# Substitutions in a minibinder against U1-hexatoxin-Iw1e

The target was U1-hexatoxin-Iw1e from Illawarra wisharti.

Target sequence: EQCGDKVCGEGTCCSEFPVVHCRELGIVDDLCMSPGETTDSGRYLFFCPCETGLRCDKNDWTCKQDSS

Starting binder: NMVRVSKKEILDEIRTYISKLEKQIKIEKSKAKIKRMKDLREILELMLEKFEKQPNPKYVEIKKEHLMGYYKMLKNIEKLTN

Predicted starting complex, target first:
Amino acid sequence: EQCGDKVCGEGTCCSEFPVVHCRELGIVDDLCMSPGETTDSGRYLFFCPCETGLRCDKNDWTCKQDSS
Amino acid sequence: NMVRVSKKEILDEIRTYISKLEKQIKIEKSKAKIKRMKDLREILELMLEKFEKQPNPKYVEIKKEHLMGYYKMLKNIEKLTN
């Protein structure tokens, strides 16, 4: 994903605020952003979505293991 | 869509929440919560640096959606530090 002068690689996303930079996806218990909560530019604020297989809990915005 | 906010007020607010996080980190026992608070502190430190670099001494300009996200983040900090 293009992120300023850089391209964010696998396992990262582009966060546009406070600064435009690549951040790592959240692991379990990390703070996160939902994939549908991008800015008008399609980028994230503060934190990234969770790693594949985890969900960003809307209650507390932390990454949780998928329950079964 | 940019809005203007008082430079002094937002910097003071950011510094207050950084201080709250630093204090809570020292007494928190959960490794997961400590990491969340350190991540939030890092975000606030980046905001502080960003706004201090803006040249106007009275106001900073910020996108409205970024400002709304900031206040949402502050509410999360209140939950972690209270």
């Amino acid at each position: 994903e293009q992120c300023g002068d850089k391209v964010c690689g696998e396992g990262t996303c582009c966060s546009e605020f406070p600064v435009v930079h690549c951040r790592e996806l959240g692991i379990v218990d990390d703070l996160c952003m939902s994939p549908g909560e991008t800015t008008d530019s399609g980028r994230y604020l503060f934190f990234c979505p969770c790693e594949t297989g985890l969900r960003c809990d809307k209650n507390d915005w932390t990454c949780k293991q998928d329950s079964s | 869509n940019m809005v203007r906010v008082s430079k002094k007020e937002i910097l003071d607010e950011i510094r207050t929440y950084i201080s709250k996080l630093e204090k809570q980190i020292k007494i928190e026992k959960s490794k997961a919560k400590i990491k969340r608070m350190k991540d939030l502190r890092e975000i606030l430190e980046l905001m502080l640096e960003k706004f201090e670099k803006q040249p106007n001494p009275k106001y900073v300009e910020i996108k409205k959606e970024h400002l709304m996200g900031y206040y949402k983040m502050l509410k999360n900090i209140e939950k972690l530090t209270n």

Every structure and binding outcome here was computed, not measured.

## 1. I43V, E65H and K72R

In the starting binder, the first parent, Ile43 lay against target Pro18, Phe46 and Phe47, Glu65 against target Thr39, and Lys72 against target Trp61. After I43V, E65H and K72R, predicted affinity was far lower. No reliable pose emerged to show which substitution was responsible.

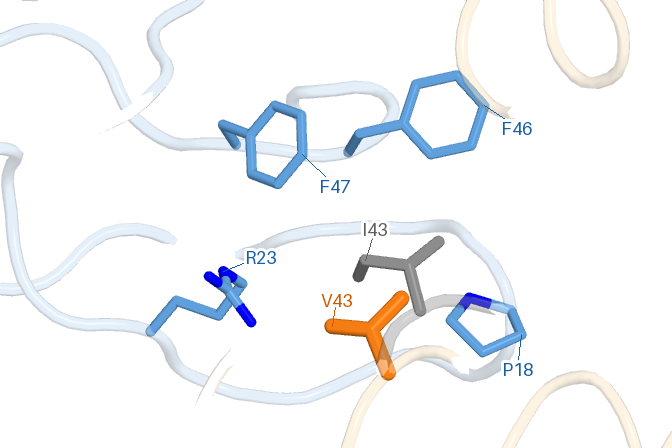
I43V with target Pro18, Phe46 and Phe47; the old side chain is gray, the new one orange and the target residues blue. Dashes in these pictures mark polar contacts in a single prediction; a bond that most other predictions lack is treated as absent in the text.

## 2. K50G, I62L and H66M

Binder Lys50, Ile62 and His66 all touched target Phe17, and His66 also hydrogen-bonded to target Glu16. Together, K50G, I62L and H66M were a severe setback for predicted binding. The binder could not be placed with confidence, perhaps because several supports around Phe17 changed at once.

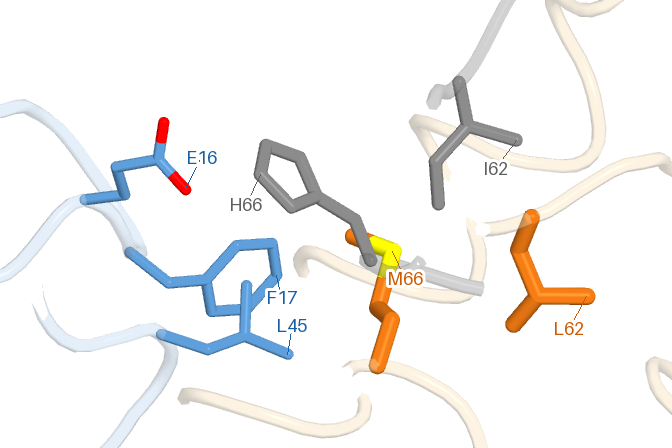
H66M and I62L with target Glu16, Phe17 and Leu45.

## 3. H66Y and N76L

Binder His66 contacted target Glu16, Phe17 and Leu45, while Asn76 only grazed target Trp61. With H66Y and N76L, the variant was predicted to bind more tightly, and it became the parent. Tyr66 kept the histidine's contacts, and Leu76 settled against target Asp60 and Trp61. That added packing plausibly helped, although Leu76 was never tested alone.

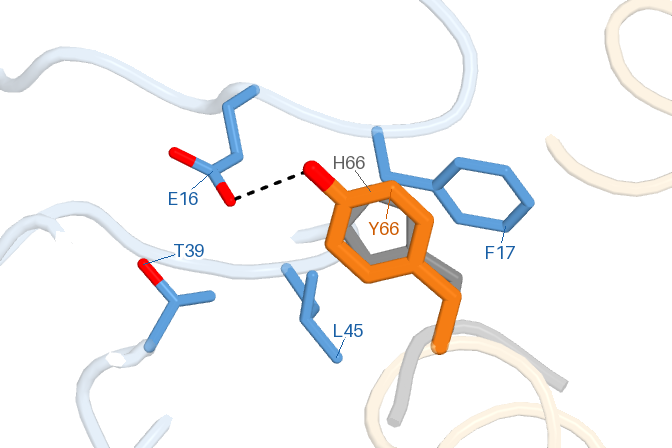
H66Y with target Glu16, Phe17 and Leu45.

## 4. G69W

Gly69, in binder helix 3, scarcely reached target Leu45, Phe46 and Trp61. After G69W, predicted affinity was higher, and the substitution was kept. The indole packed against all three, plus target Met33 and Glu37, probably filling a largely hydrophobic space that glycine had left empty.

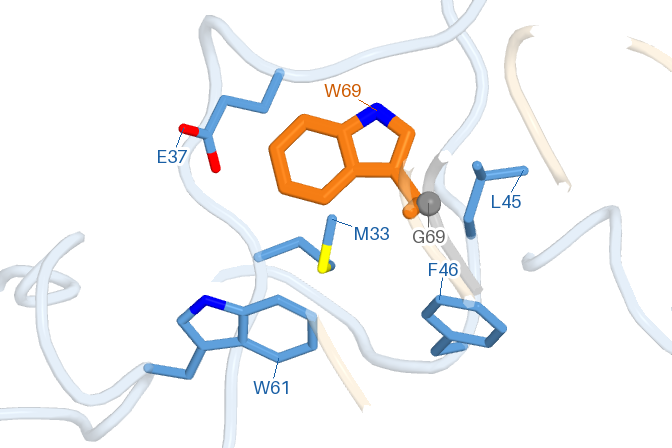
G69W with target Met33, Glu37, Leu45, Phe46 and Trp61.

## 5. R36Q and E78D

Binder Arg36 held target Asp29 through a salt bridge and a backbone hydrogen bond; Glu78 had no steady partner on the target. R36Q with E78D was roughly neutral for predicted binding, and the parent stayed. Gln36 preserved the hydrogen bond and the packing against target Leu31, suggesting that the salt bridge was dispensable.

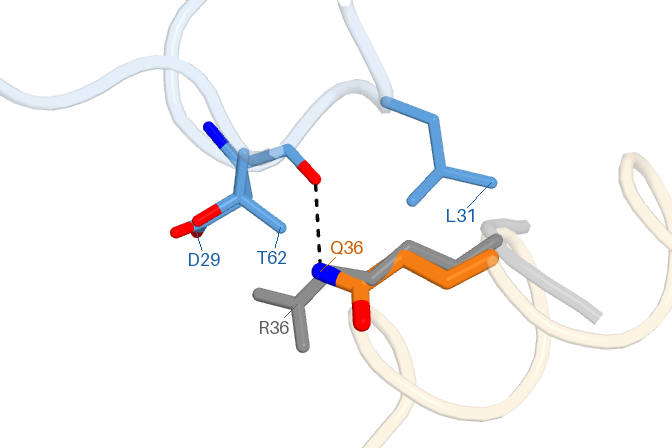
R36Q with target Asp29, Leu31 and Thr62.

## 6. L46F and M47Q

In binder helix 2, Leu46 covered target Pro18 and Val19, and Met47 covered target Phe17 and Pro18. The L46F and M47Q variant was predicted to bind far more loosely than the parent. The new phenylalanine met target Phe17, Gln47 made little contact, and the helix lost contacts with target Asp29, Asp30 and Leu31. Extra bulk and polarity at this nonpolar patch may have displaced the helix.

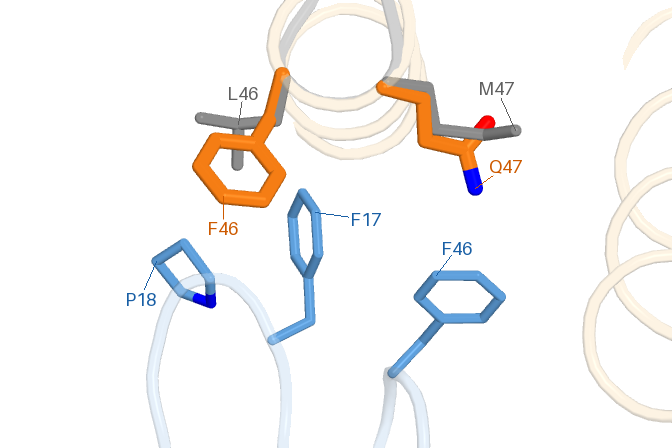
L46F and M47Q with target Phe17, Pro18 and Phe46, the old binder superimposed on the new pose.

## 7. L40W and E65Q

Binder Leu40 rested on target Leu31 and Phe47, and Glu65 on target Thr39, near the like charge of Asp40. After L40W and E65Q, predicted affinity was lower. Trp40 found no new partners, Gln65 made only glancing contacts, and binder Arg36 lost its salt bridge. Any relief of charge repulsion was apparently outweighed by poorer fit.

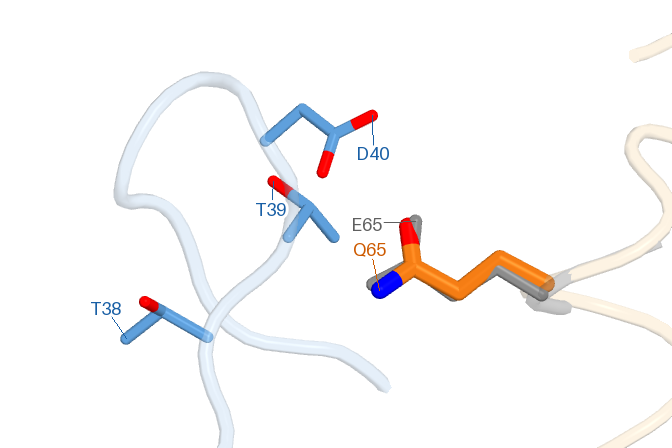
E65Q with target Thr38, Thr39 and Asp40.

## 8. R36M and D39F

Binder Arg36 engaged target Asp29, Leu31 and Thr62, whereas Asp39 merely brushed target Arg23, Leu31 and Phe47. Introducing R36M and D39F was a large setback for predicted binding, and left no dependable pose. Methionine could not supply arginine's hydrogen bond, but the new ring may also have been at fault.

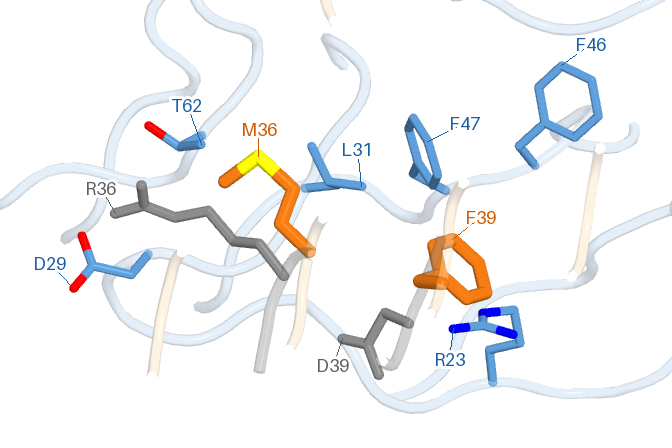
R36M and D39F with target Arg23, Asp29, Leu31 and Phe47.

## 9. Y66H

Binder Tyr66 hydrogen-bonded to target Glu16 and leaned on Phe17 and Leu45. The Y66H revertant was predicted to bind about as tightly as the parent, which was retained. Histidine made the same contacts, and binder Lys63 gained a salt bridge to Glu16. Either polar ring seemed adequate in this background.

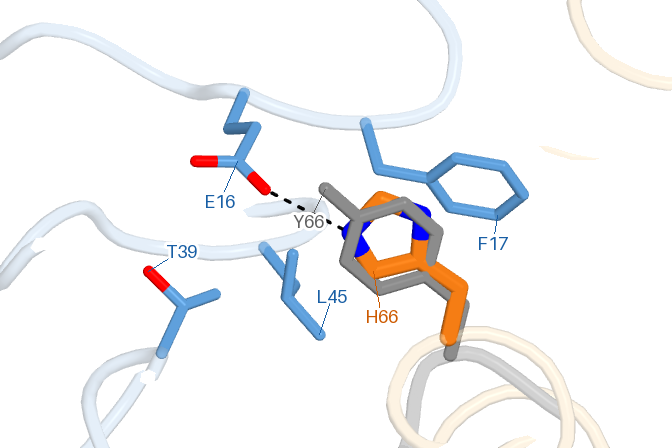
Y66H with target Glu16, Phe17 and Leu45.

## 10. W69L

Binder Trp69 spanned target Met33, Glu37, Leu45, Phe46 and Trp61. After W69L, predicted affinity was about the same, and tryptophan stayed. Leucine still reached the last three, which may have sufficed here, although contacts were also gained and lost elsewhere.

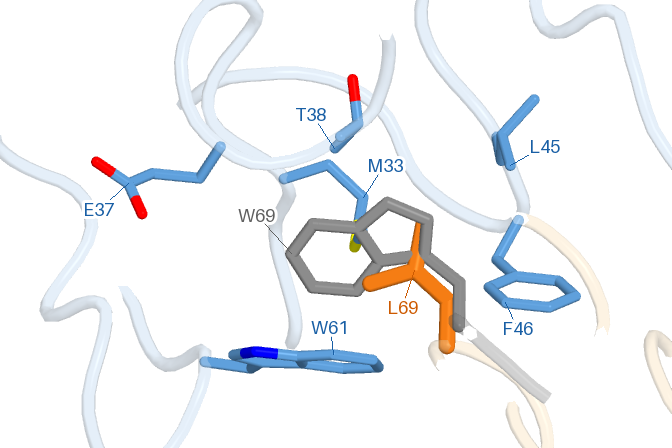
W69L with target Met33, Leu45, Phe46 and Trp61.

## 11. D39Q

Binder Asp39 sat just within reach of target Arg23, Leu31 and Phe47. On its own, D39Q was a slight setback for predicted binding. Gln39 hydrogen-bonded to the Leu31 backbone, while binder Arg36 lost its salt bridge to target Asp29. That loss was tolerated in other variants, so the contacts offered no clear explanation.

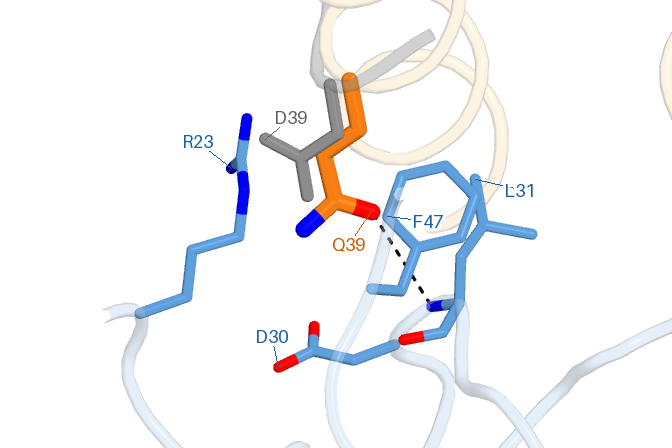
D39Q with target Arg23, Leu31 and Phe47.

## 12. R36L and E42Q

Binder Arg36 and Glu42 formed salt bridges with target Asp29 and Arg23, respectively. Carrying R36L and E42Q, the variant was a far looser predicted binder than the parent, with no trustworthy pose. Removing both charges along with the hydrogen-bond donor at 36 may have cost too much polar anchoring.

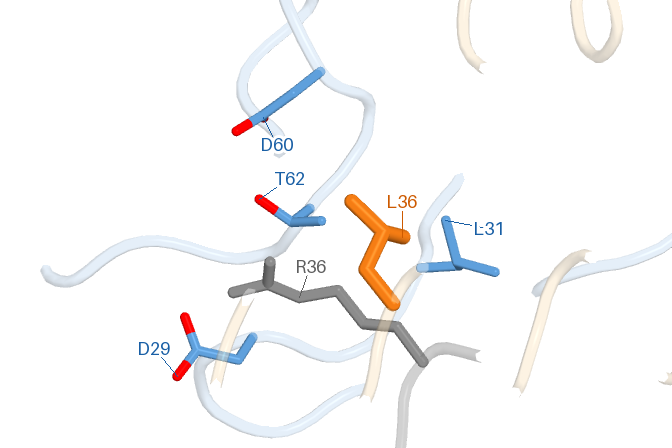
R36L with target Asp29, Leu31 and Thr62.

## 13. R36Q, K50Y and Y70M

Binder Arg36 paired with target Asp29, Lys50 contacted target Phe17 and the Pro18 backbone, and Tyr70 skimmed target Phe46. After R36Q, K50Y and Y70M, predicted affinity was higher, and all three were carried forward.

Gln36 kept the hydrogen bond to the Asp29 backbone, Tyr50 lay on Phe17, and Met70 remained marginal. Binder Met47 also reached target Phe46. Since R36Q had appeared in a neutral variant, better packing around the target's phenylalanines was a likelier cause, though no substitution was isolated.

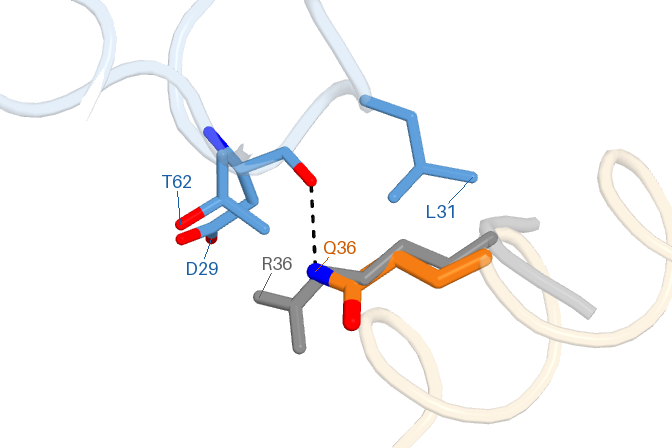
R36Q with target Asp29, Leu31 and Thr62.

## 14. Y66H

In the new parent, Tyr66 still engaged target Glu16, Phe17 and Leu45. Introduced into this binder, Y66H was a setback for predicted binding. Histidine again kept the same partners and hydrogen bond, so the contacts did not explain why a previously neutral change now mattered.

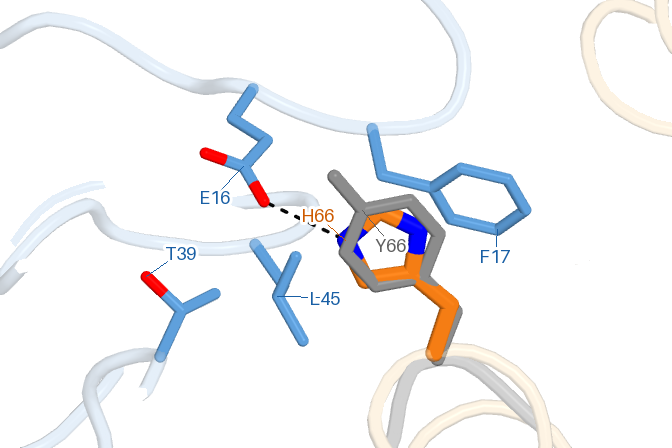
Y66H with target Glu16, Phe17 and Leu45.

## 15. I43M and E65N

Binder Ile43 nestled among target Pro18, Phe46 and Phe47, while Glu65 touched target Thr39 and hydrogen-bonded to the Asp40 backbone. The I43M and E65N variant was predicted to bind more loosely than the parent. Met43 missed Phe47, Asn65 lost the hydrogen bond, and binder Met47 and Trp69 came away from target Phe46. New salt bridges to target Arg23 apparently could not compensate.

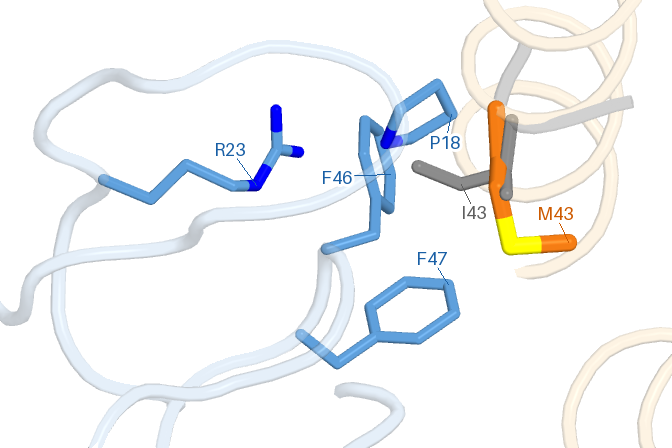
I43M with target Pro18, Arg23, Phe46 and Phe47.

## 16. W69L

Binder Trp69 still covered target Met33, Glu37, Leu45, Phe46 and Trp61. After W69L in this parent, predicted affinity was lower. Leucine missed Met33 and, unlike in variant 10, Trp61, while binder Met47 lost target Phe46. The reduced hydrophobic contact probably outweighed the salt bridges gained elsewhere.

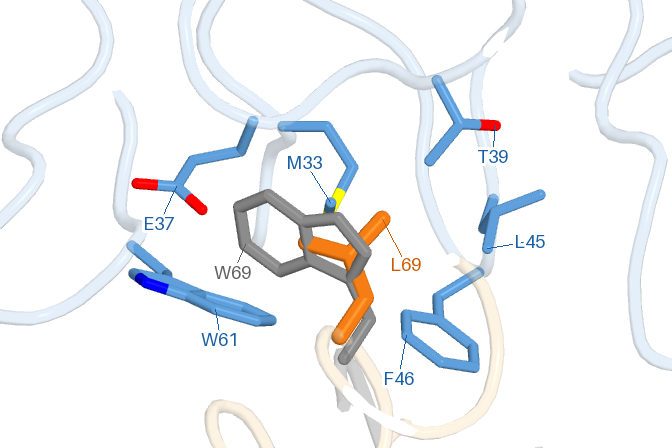
W69L with target Met33, Glu37, Phe46 and Trp61.

## 17. Y17F and M73L

Tyr17, in binder helix 1, made no lasting target contact, and Met73 lay on target Phe46 and Trp61. Together, Y17F and M73L were a slight improvement for predicted binding, and both were kept. Leu73 had the same partners, and position 17 stayed off the interface, leaving the small gain unexplained.

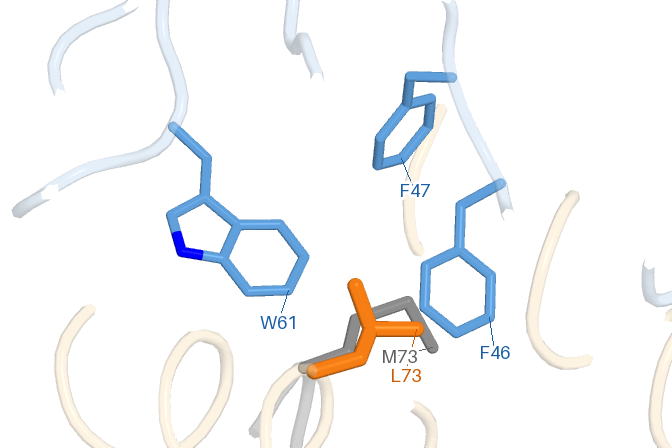
M73L with target Phe46, Phe47 and Trp61.

## 18. Y50L, Y66H and K75G

Binder Tyr50 and Tyr66 both met target Phe17, whereas Lys75 lacked a stable target contact. With Y50L, Y66H and K75G, the variant was predicted to bind slightly more loosely than the parent. Leu50 touched target Phe17 and Pro18, His66 kept the tyrosine's partners, and binder Glu65 came near target Glu16. That repulsion, the histidine or a glycine within helix 3 could each have contributed.

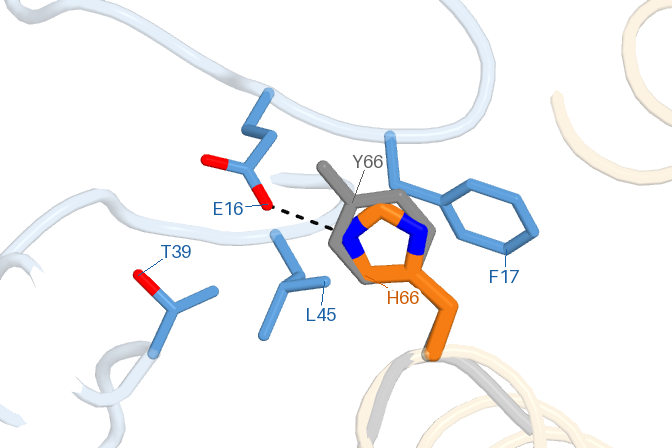
Y66H with target Glu16, Phe17 and Leu45.

## 19. Q36W and W69K

Binder Gln36 hydrogen-bonded to the target Asp29 backbone, and Trp69 lay across the target patch that included Met33 and Trp61. After Q36W and W69K, predicted affinity was far lower. Trp36 lost the hydrogen bond, and Lys69 gave up Met33 and Trp61 while making polar bonds to target Glu37 and Thr38. Helix 2 also lost packing, so the new bonds seemed a poor exchange.

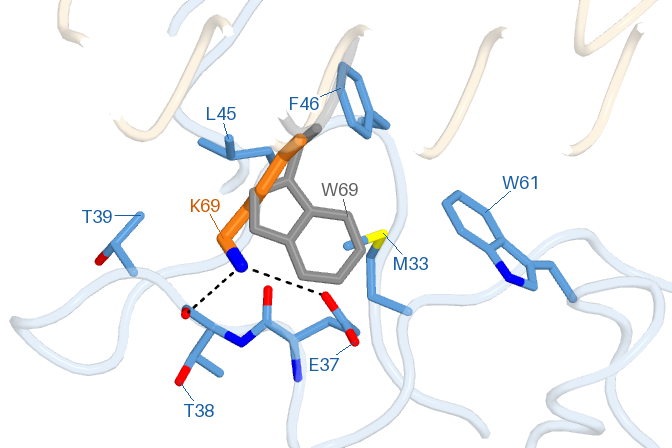
W69K with target Met33, Glu37, Thr38 and Trp61.

## The final design and what the target wanted

Variant 17 was the best design. It carried Y17F, R36Q, K50Y, H66Y, G69W, Y70M, M73L and N76L, and was predicted to bind far better than the start, with a confidently modelled interface.

Final binder: NMVRVSKKEILDEIRTFISKLEKQIKIEKSKAKIKQMKDLREILELMLEYFEKQPNPKYVEIKKEYLMWMYKLLKLIEKLTN

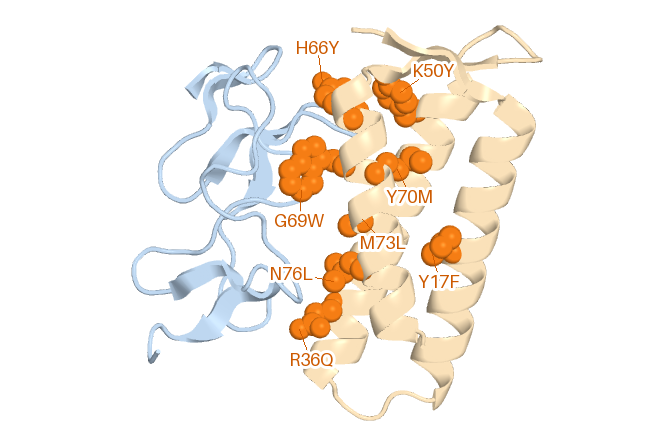
The final complex, with the target pale blue, the binder pale orange and the side chains that differ from the start as orange spheres.

The predictions favored broad hydrophobic coverage of the target's loops by two helices. In helix 2, binder Leu40, Ile43, Leu46 and Met47 supplied nonpolar side chains for target Phe17, Pro18, Val19, Leu31, Phe46 and Phe47. In helix 3, Trp69, Leu73 and Leu76 gathered around target Trp61. G69W was the only gain traced to a single substitution, and leucine matched tryptophan there in just one of two backgrounds.

Around target Phe17, the favored design had Tyr50, Ile62 and a ring at 66 able to hydrogen-bond to target Glu16, with tyrosine more dependable than histidine. Position 36 did best with a donor for the target Asp29 backbone, either glutamine or arginine.

The predictions disfavored hydrophobic residues at 36, larger rings at 40 or 46, polar residues at 47 or 69, and replacement of Ile43 or Glu65, although all these warnings came from combined substitutions. Extra salt bridges did not rescue variants that gave up hydrophobic packing.